Mutations in a minibinder against a Rhodobacterales ABC transporter ATP-binding protein

Target, an ABC transporter ATP-binding protein from Rhodobacterales (possibly one domain of it): MISLQINEKSFADQIIFKAFAFSLKRGQRIGLMGPSGVGKTTLMRIIAGLDKNFDGTRHIDGRLAMMFQEPTLIPWLSVRDNLSITARANEAAIQAALCTVGLADKIEAFPDTLSLGQQRRIALVRAWLYPHDCLLLDEPFASLDHDNQAVVREHLQLILQDPSVAAVIVSHNQYELEGLVDEIVDLEYV

Starting binder: SVERRKEIIRKLAGERKFPNREEMIKEIARENVKKMTEGMGIPEEYDELVERAIKEEEEIFSQ

Predicted starting complex, target first:
């Protein structure tokens, strides 16, 4: 479903990728790790089609939904409306999804009243409710305390029981990926 | 609430001048929907989602 060949990708005169290949099969789950600045977010943006400035080829067969580090919630929409604008889900589905991430009581709240970690969980639910064949999750556990990390992890495990859903999960912590992915790809500086 | 949503939109507009309220709503919606669709990796949905966001803002100001 994803086939990517990067002959060269540079940023600010630094080569980020050279002769790099990435592939993902339908239903496959890959964890993406590596040190800060190695190109994890850049790779996710290339996969998503948001960064086309590279030498190589990109082939995607299916729908992608991404959760970036920045939540990108629409500030004048409630949590409910942020989820409904893209998901086309009914009220019950929105409430159930918020319950899975421990935010059912925030359905009427506005983004500026929420912590960054709460906003990120809502962005995760938004990506999940959007029709997709593959989830691209950029540090989905970041800005969460221990209890909330456990909640999110448990519900990601349930989502990923669907054999048709592929995923690429960026994390700096291997323990966050345990039980969620079939394989870990560790990026290295060029 | 309606008044909360209006306040947020006015803050996003800031000191910028717009020909009318309709154009203010459209510009603010375009800016934020662009961020959202790029943040979700769904840039192809931009036009549809801008229209939905504008509709919801117009309903707010009609109350």
């Amino acid at each position: 479903m994803i086939s990517l060949q990067i002959n060269e990708k540079s940023f600010a005169d630094q080569i980020i990728f050279k002769a790099f290949a990435f592939s993902l099969k339908r239903g496959q789950r890959i964890g993406l790790m590596g040190p800060s600045g190695v190109g994890k977010t850049t790779l996710m943006r290339i996969i998503a089609g948001l960064d086309k400035n590279f030498d190589g080829t990109r082939h995607i067969d299916g729908r992608l939904a991404m959760m970036f580090q920045e939540p990108t919630l629409i500030p004048w929409l409630s949590v409910r409306d942020n989820l409904s604008i893209t998901a086309r889900a009914n009220e019950a589905a929105i409430q159930a999804a918020l319950c899975t991430v421990g935010l059912a009581d925030k359905i009427e709240a506005f983004p500026d009243t929420l912590s960054l970690g709460q906003q990120r969980r809502i962005a995760l639910v938004r990506a999940w409710l959007y029709p997709h064949d593959c989830l691209l999750l950029d540090e989905p556990f970041a800005s969460l305390d221990h209890d909330n990390q456990a909640v999110v992890r448990e519900h990601l495990q349930l989502i990923l029981q669907d054999p048709s859903v592929a995923a690429v999960i960026v994390s700096h912590n291997q323990y966050e990926l345990e039980g969620l992915v079939d394989e870990i790809v560790d990026l290295e500086y060029v | 609430s309606v008044e909360r949503r209006k306040e947020i939109i006015r803050k996003l507009a800031g000191e910028r001048k717009f020909p009318n309220r309709e154009e203010m709503i459209k510009e603010i919606a375009r800016e934020n929907v662009k961020k959202m669709t790029e943040g979700m990796g769904i840039p192809e949905e931009y036009d549809e989602l801008v229209e939905r966001a504008i509709k919801e803002e117009e309903e707010i100001f009609s109350q």

The structures and binding effects described here were all computed, and none was measured.

The mutant A29N+E48P was predicted to bind worse than the starting binder, which remained the parent sequence. In the second helix, A29 had rested against the target's W76, and in the third, E48 had formed a salt bridge with target R88. The mutant could not be placed reliably on the target. Either a polar amide beside the tryptophan or a helix-disrupting proline could have been responsible.

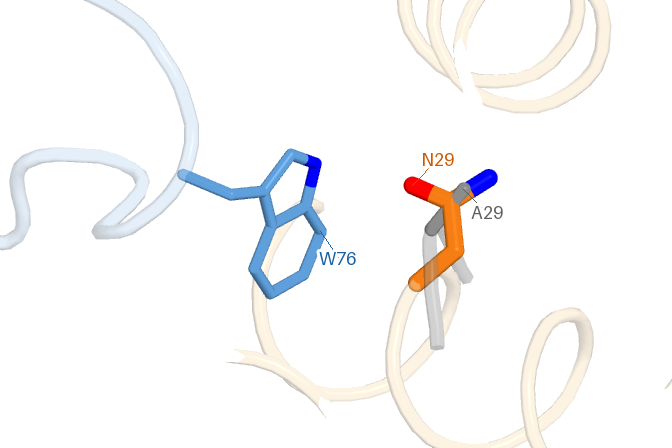
A29N beside target W76, with the old side chain in gray, the new one in orange and the target in blue. Only one of the repeated predictions is pictured each time, with dashes for its possible hydrogen bonds; the description keeps to bonds found in a majority of the models.

E44L+R52D also came out behind in the prediction, with an uncertain binding position. E44 had made no lasting contact, but R52, in the third helix, had hydrogen-bonded to the backbone of target S84 and I85. A short, acidic aspartate could not donate such bonds, which may have outweighed relief from the like charge of target R88.

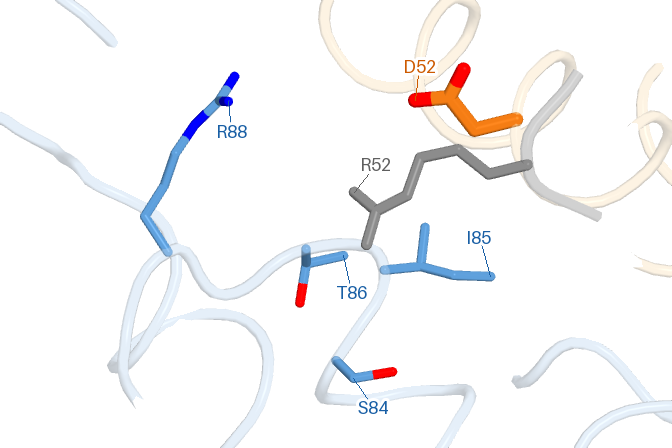
R52D with target S84, I85, T86 and R88.

M36N was inferior by the score. From the second helix, the methionine had lain against target I74, I85 and T86, whereas the mutant had no dependable modelled pose. This largely nonpolar patch probably suited a small polar amide poorly.

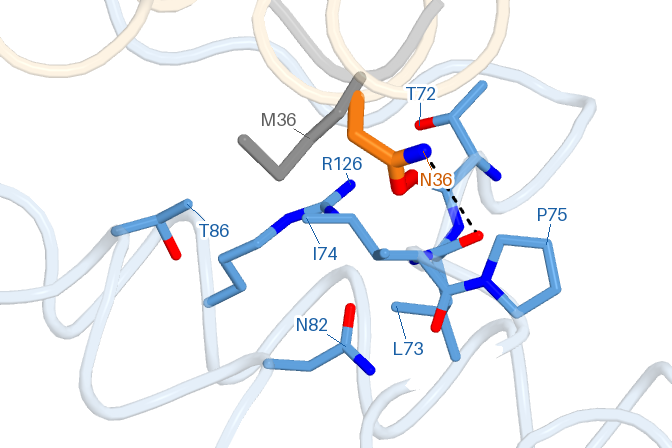
M36N among target residues including I74, T86 and R126.

N32S was predicted to bind far better and became the parent sequence. The asparagine, in the second helix, had leaned on target P75 and W76. Serine instead fitted against I74 and W76 and hydrogen-bonded to the latter. Binder A53 also reached W76, while M36 lost touch with target I85. The shorter polar side chain seemingly allowed a closer fit around the tryptophan.

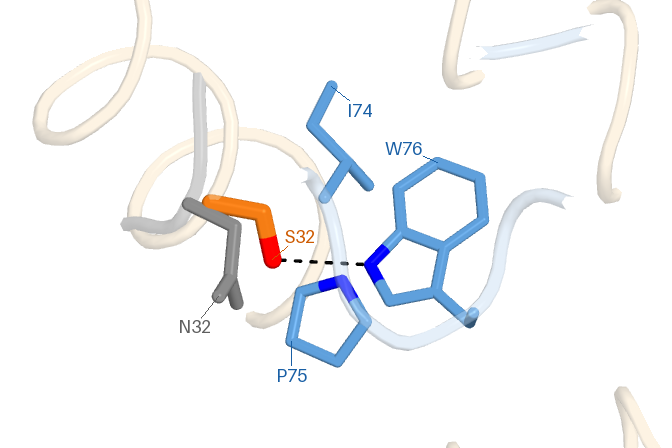
N32S with target I74, P75 and W76.

E38A fell far behind in the prediction, and its placement on the target was unresolved. The glutamate, in the second helix, had only grazed target L50 and F68, so its contacts did not explain so large a loss.

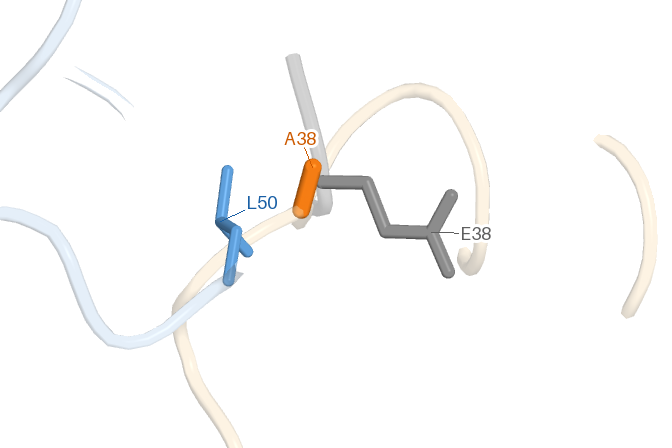
E38A near target L50, with the mutant laid onto the parent's pose.

G39A+E56K was superior by the score, and both mutations were carried forward. Near the end of the second helix, alanine settled against target T72, which glycine had merely brushed. In the third helix, E56 had sat near the like charge of target D81. Lysine formed a salt bridge with it, hydrogen-bonded to S84 and contacted I85, which binder L49 no longer did. Turning repulsion into attraction plausibly helped, as might alanine's preference for helices, but the two were not tested apart.

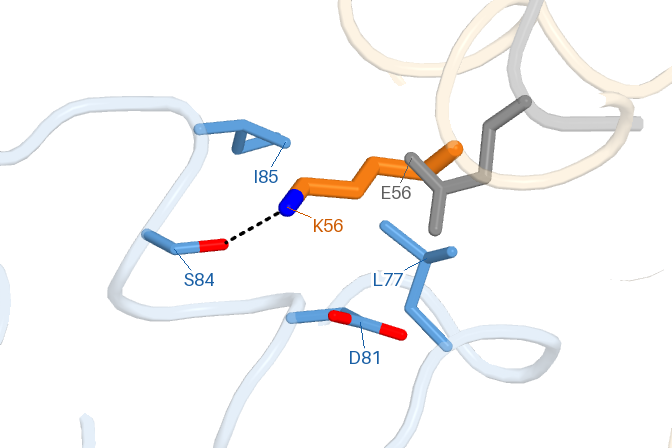
E56K with target L77, D81, S84 and I85.

For E45K+A53I, both in the third helix, the prediction was worse binding. Lysine gave up the glutamate's hydrogen bond and packing with target Y130. Isoleucine contacted target I85, where alanine had contacted W76. Binder L12 and E57 gained contacts with W76, but S32 lost target I74, and K56 lost S84 and I85, suggesting that the added bulk had shifted its neighbors.

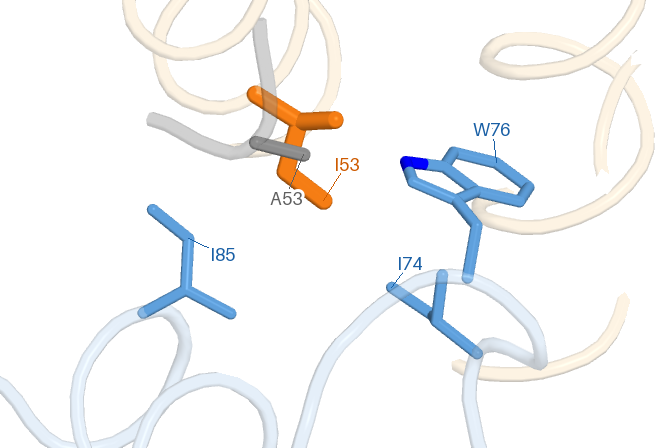
A53I with target I74, W76 and I85.

A39M was predicted to bind far worse. Methionine kept the contact with target T72 and added F68, and binder K35 also reached T72, but K56 lost its hydrogen bond to target S84. Despite the added contacts, the site may have been too cramped for a long side chain.

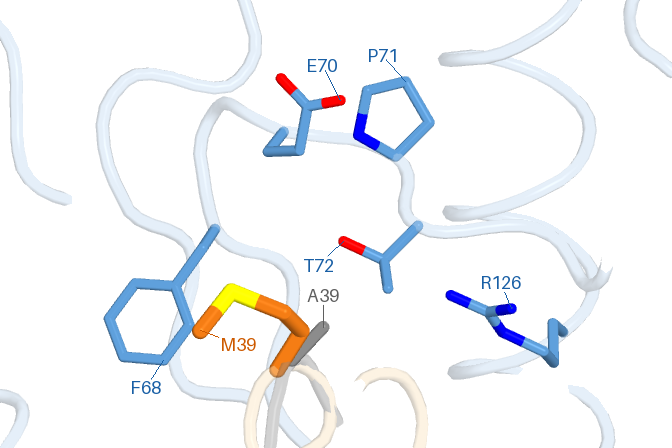
A39M with target residues including F68, E70 and T72.

E45K+R52H came out behind the parent sequence in the prediction. K45 again made only glancing contact with target Y130. Histidine still lay against target I85 but lacked the arginine's hydrogen bond to its backbone, and binder K56 let go of target S84 and I85. The lost hydrogen bonds offered a likely explanation, though neither mutation could be singled out.

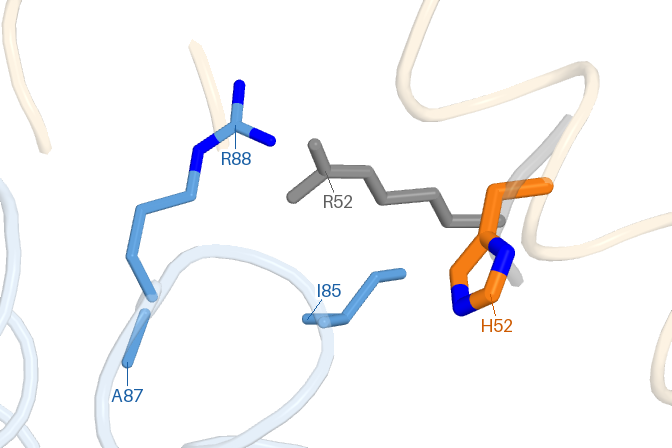
R52H with target I85, A87 and R88.

The mutant M36L+V50A+E57M was predicted to bind better and replaced the parent sequence. Leucine kept the nonpolar contact with target I74 and exchanged T86 for R126. Binder position 50 had no lasting contact before or after. In the third helix, M57 packed against target W76, which glutamate had scarcely reached. Binder I60 joined it there and L49 regained target I85, while R52 stopped packing against I85, and R4 and I8 left target F110. Fuller nonpolar cover of the tryptophan may have contributed, although the three mutations shared the result.

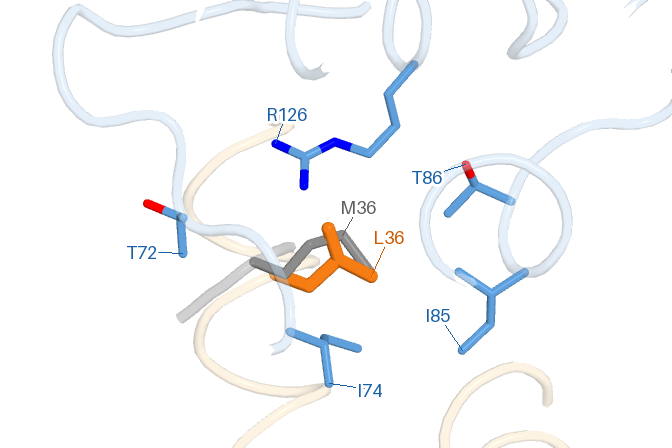
M36L with target T72, I74, I85, T86 and R126.

M40Y+G41I, where the second helix gave way to a loop, was inferior by the score. M40 had made a backbone-to-backbone hydrogen bond with target M66 and nestled against T86, R126 and Y130. Tyrosine instead packed against R126 and A127 and bonded to their backbone, while isoleucine at the former glycine met T86. The bulkier pair probably displaced the binder backbone from M66.

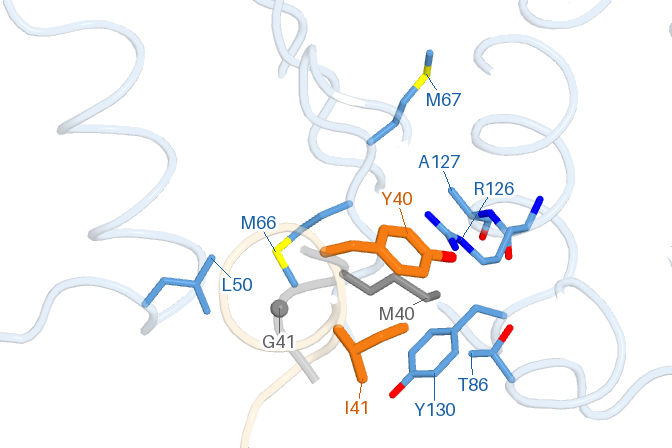
M40Y+G41I with target residues including M66, T86, R126, A127 and Y130.

A39K+K56F+M57V trailed far behind in the prediction. K39 added contact with target F68 and a salt bridge to E70, but resembled the earlier methionine in length. F56 stayed near target L77 and D81 while forfeiting the lysine's salt bridge and its contact with W76. V57 still touched W76. Crowding at binder position 39 and the lost charge pair at 56 were both plausible causes.

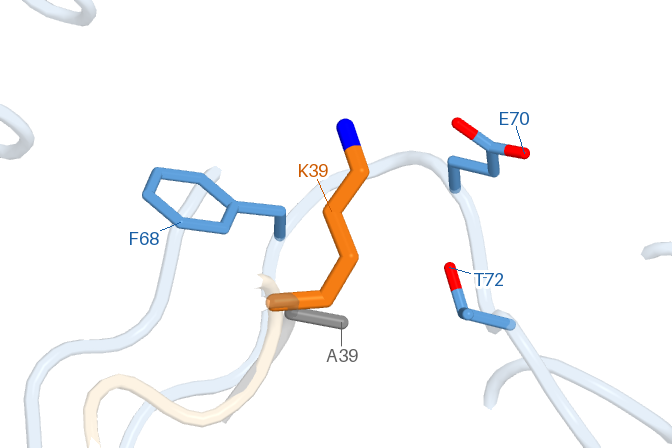
A39K with target F68, E70 and T72.

S32G was predicted to bind worse. Glycine lost the serine's packing and hydrogen bond with target W76 and hardly reached I74. Small size alone was evidently not enough here.

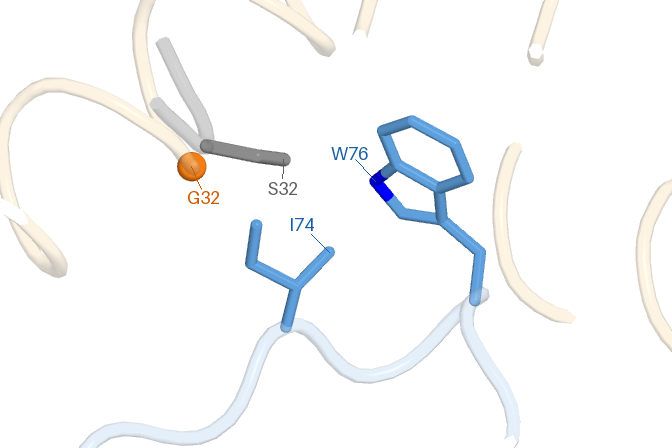
S32G with target I74 and W76.

E38F+A39S came out about level in the prediction, and the parent sequence was kept. Phenylalanine lay against target R45 and L50, a fuller contact than glutamate had made. Serine preserved the packing with target T72 and added a hydrogen bond to it. Both appeared tolerated, unless a gain at one position masked a loss at the other.

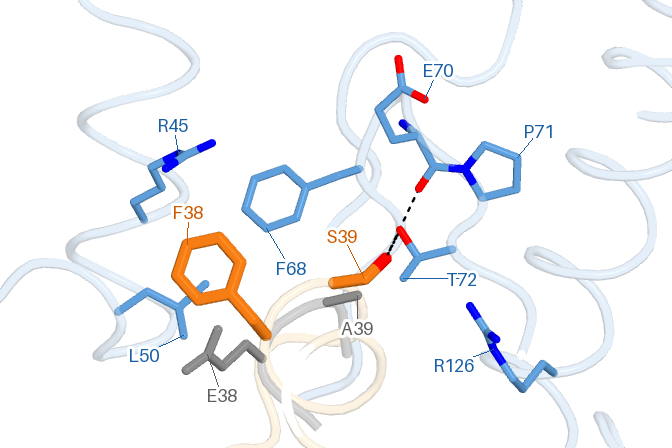
E38F+A39S with target residues including R45, L50, F68 and T72.

R4G+I28M+L49F likewise left the score essentially unchanged and was not adopted. In the first helix, glycine removed the salt bridge from R4 to target D112. M28 lost the isoleucine's marginal contact with target W76. In the third helix, F49 retained target I85 and T86 and added Y130. The salt bridge may have mattered little, or new packing may have offset its loss.

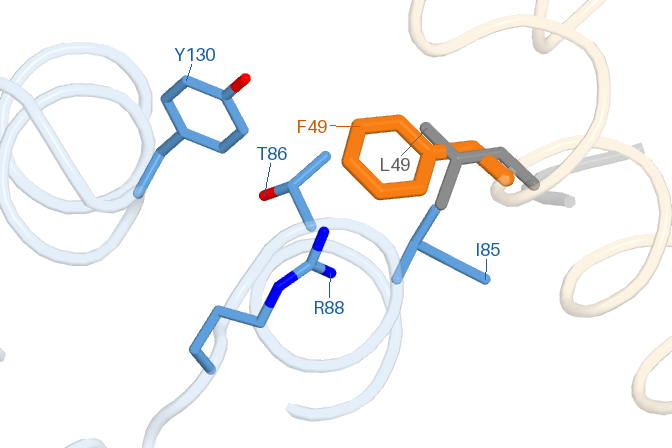
L49F with target I85, T86, R88 and Y130.

I28Y+E38R+E44I was far inferior by the score. Y28 gained packing against target W76, R38 skimmed target L50 and F68 much as glutamate had, and I44 lost a faint contact with target Y130. Binder R4 and I8 even regained target F110. These contacts did not account for the outcome, although E38A had already shown position 38 to be sensitive.

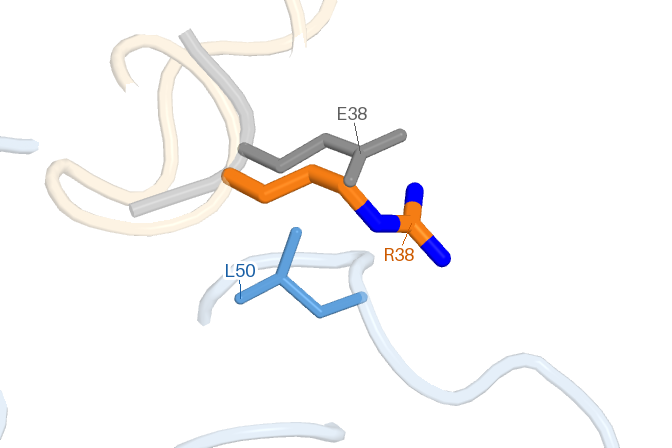
E38R near target L50.

S32T+I60R was predicted to bind far worse. Threonine retained target I74 but lost both the packing and the hydrogen bond with W76. Arginine, late in the third helix, traded the isoleucine's contact with W76 for a salt bridge to target D81. Binder R5 gained a hydrogen bond to the W76 backbone, but the new polar contacts apparently did not replace two side chains fitted against that residue.

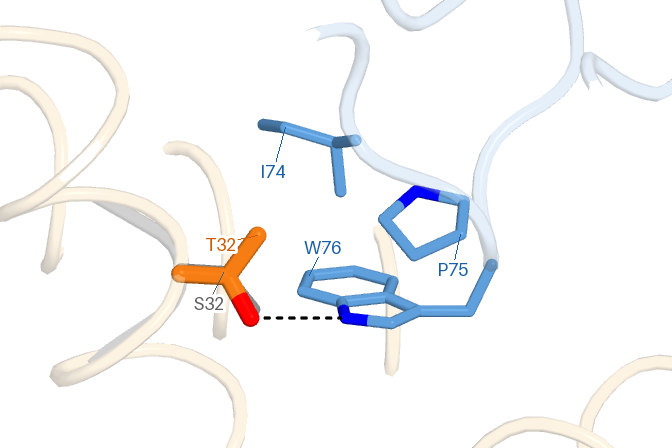
S32T with target I74, P75 and W76.

The best design overall carried N32S+M36L+G39A+V50A+E56K+E57M. It had a confidently modelled interface and was predicted to bind far better than the starting binder.

Final binder: SVERRKEIIRKLAGERKFPNREEMIKEIARESVKKLTEAMGIPEEYDELAERAIKKMEEIFSQ

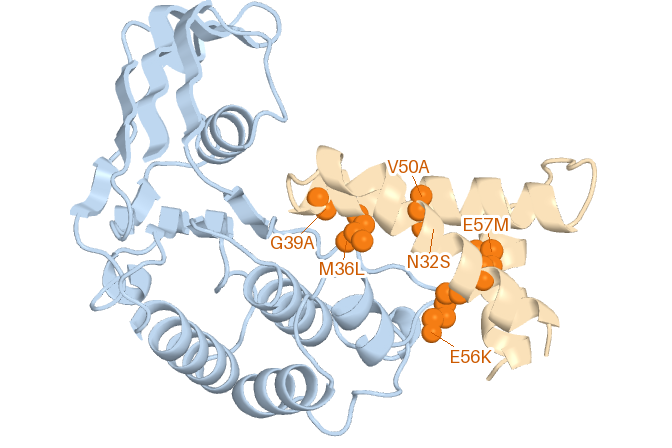
The whole final complex, with the target in pale blue, the binder in pale orange and the side chains that differ from the start as orange spheres.

The predictions favored a binder that enclosed target W76 with nonpolar side chains from all three helices, supplied by I8, I9, A29, A53, M57 and I60. Binder position 32 did best with serine, which was small yet able to hydrogen-bond to W76. Position 36 suited a hydrophobic residue against target I74, and position 39 a small one, alanine or perhaps serine, against target T72. The favored design also kept M40 and G41 beside target M66, glutamate at 45 for target Y130, arginine at 52 for the backbone of target I85, and lysine at 56 opposite target D81.

The predictions disfavored asparagine or glycine at binder position 32, asparagine at 36, long side chains at 39 and, for unclear reasons, alanine at 38. Evidence against threonine at 32, bulk at 40, 41 and 53, proline at 48, and loss of the polar contacts at 45, 52 and 56 came only from combined mutations. Added contacts often failed to improve predicted binding, particularly when existing ones were displaced.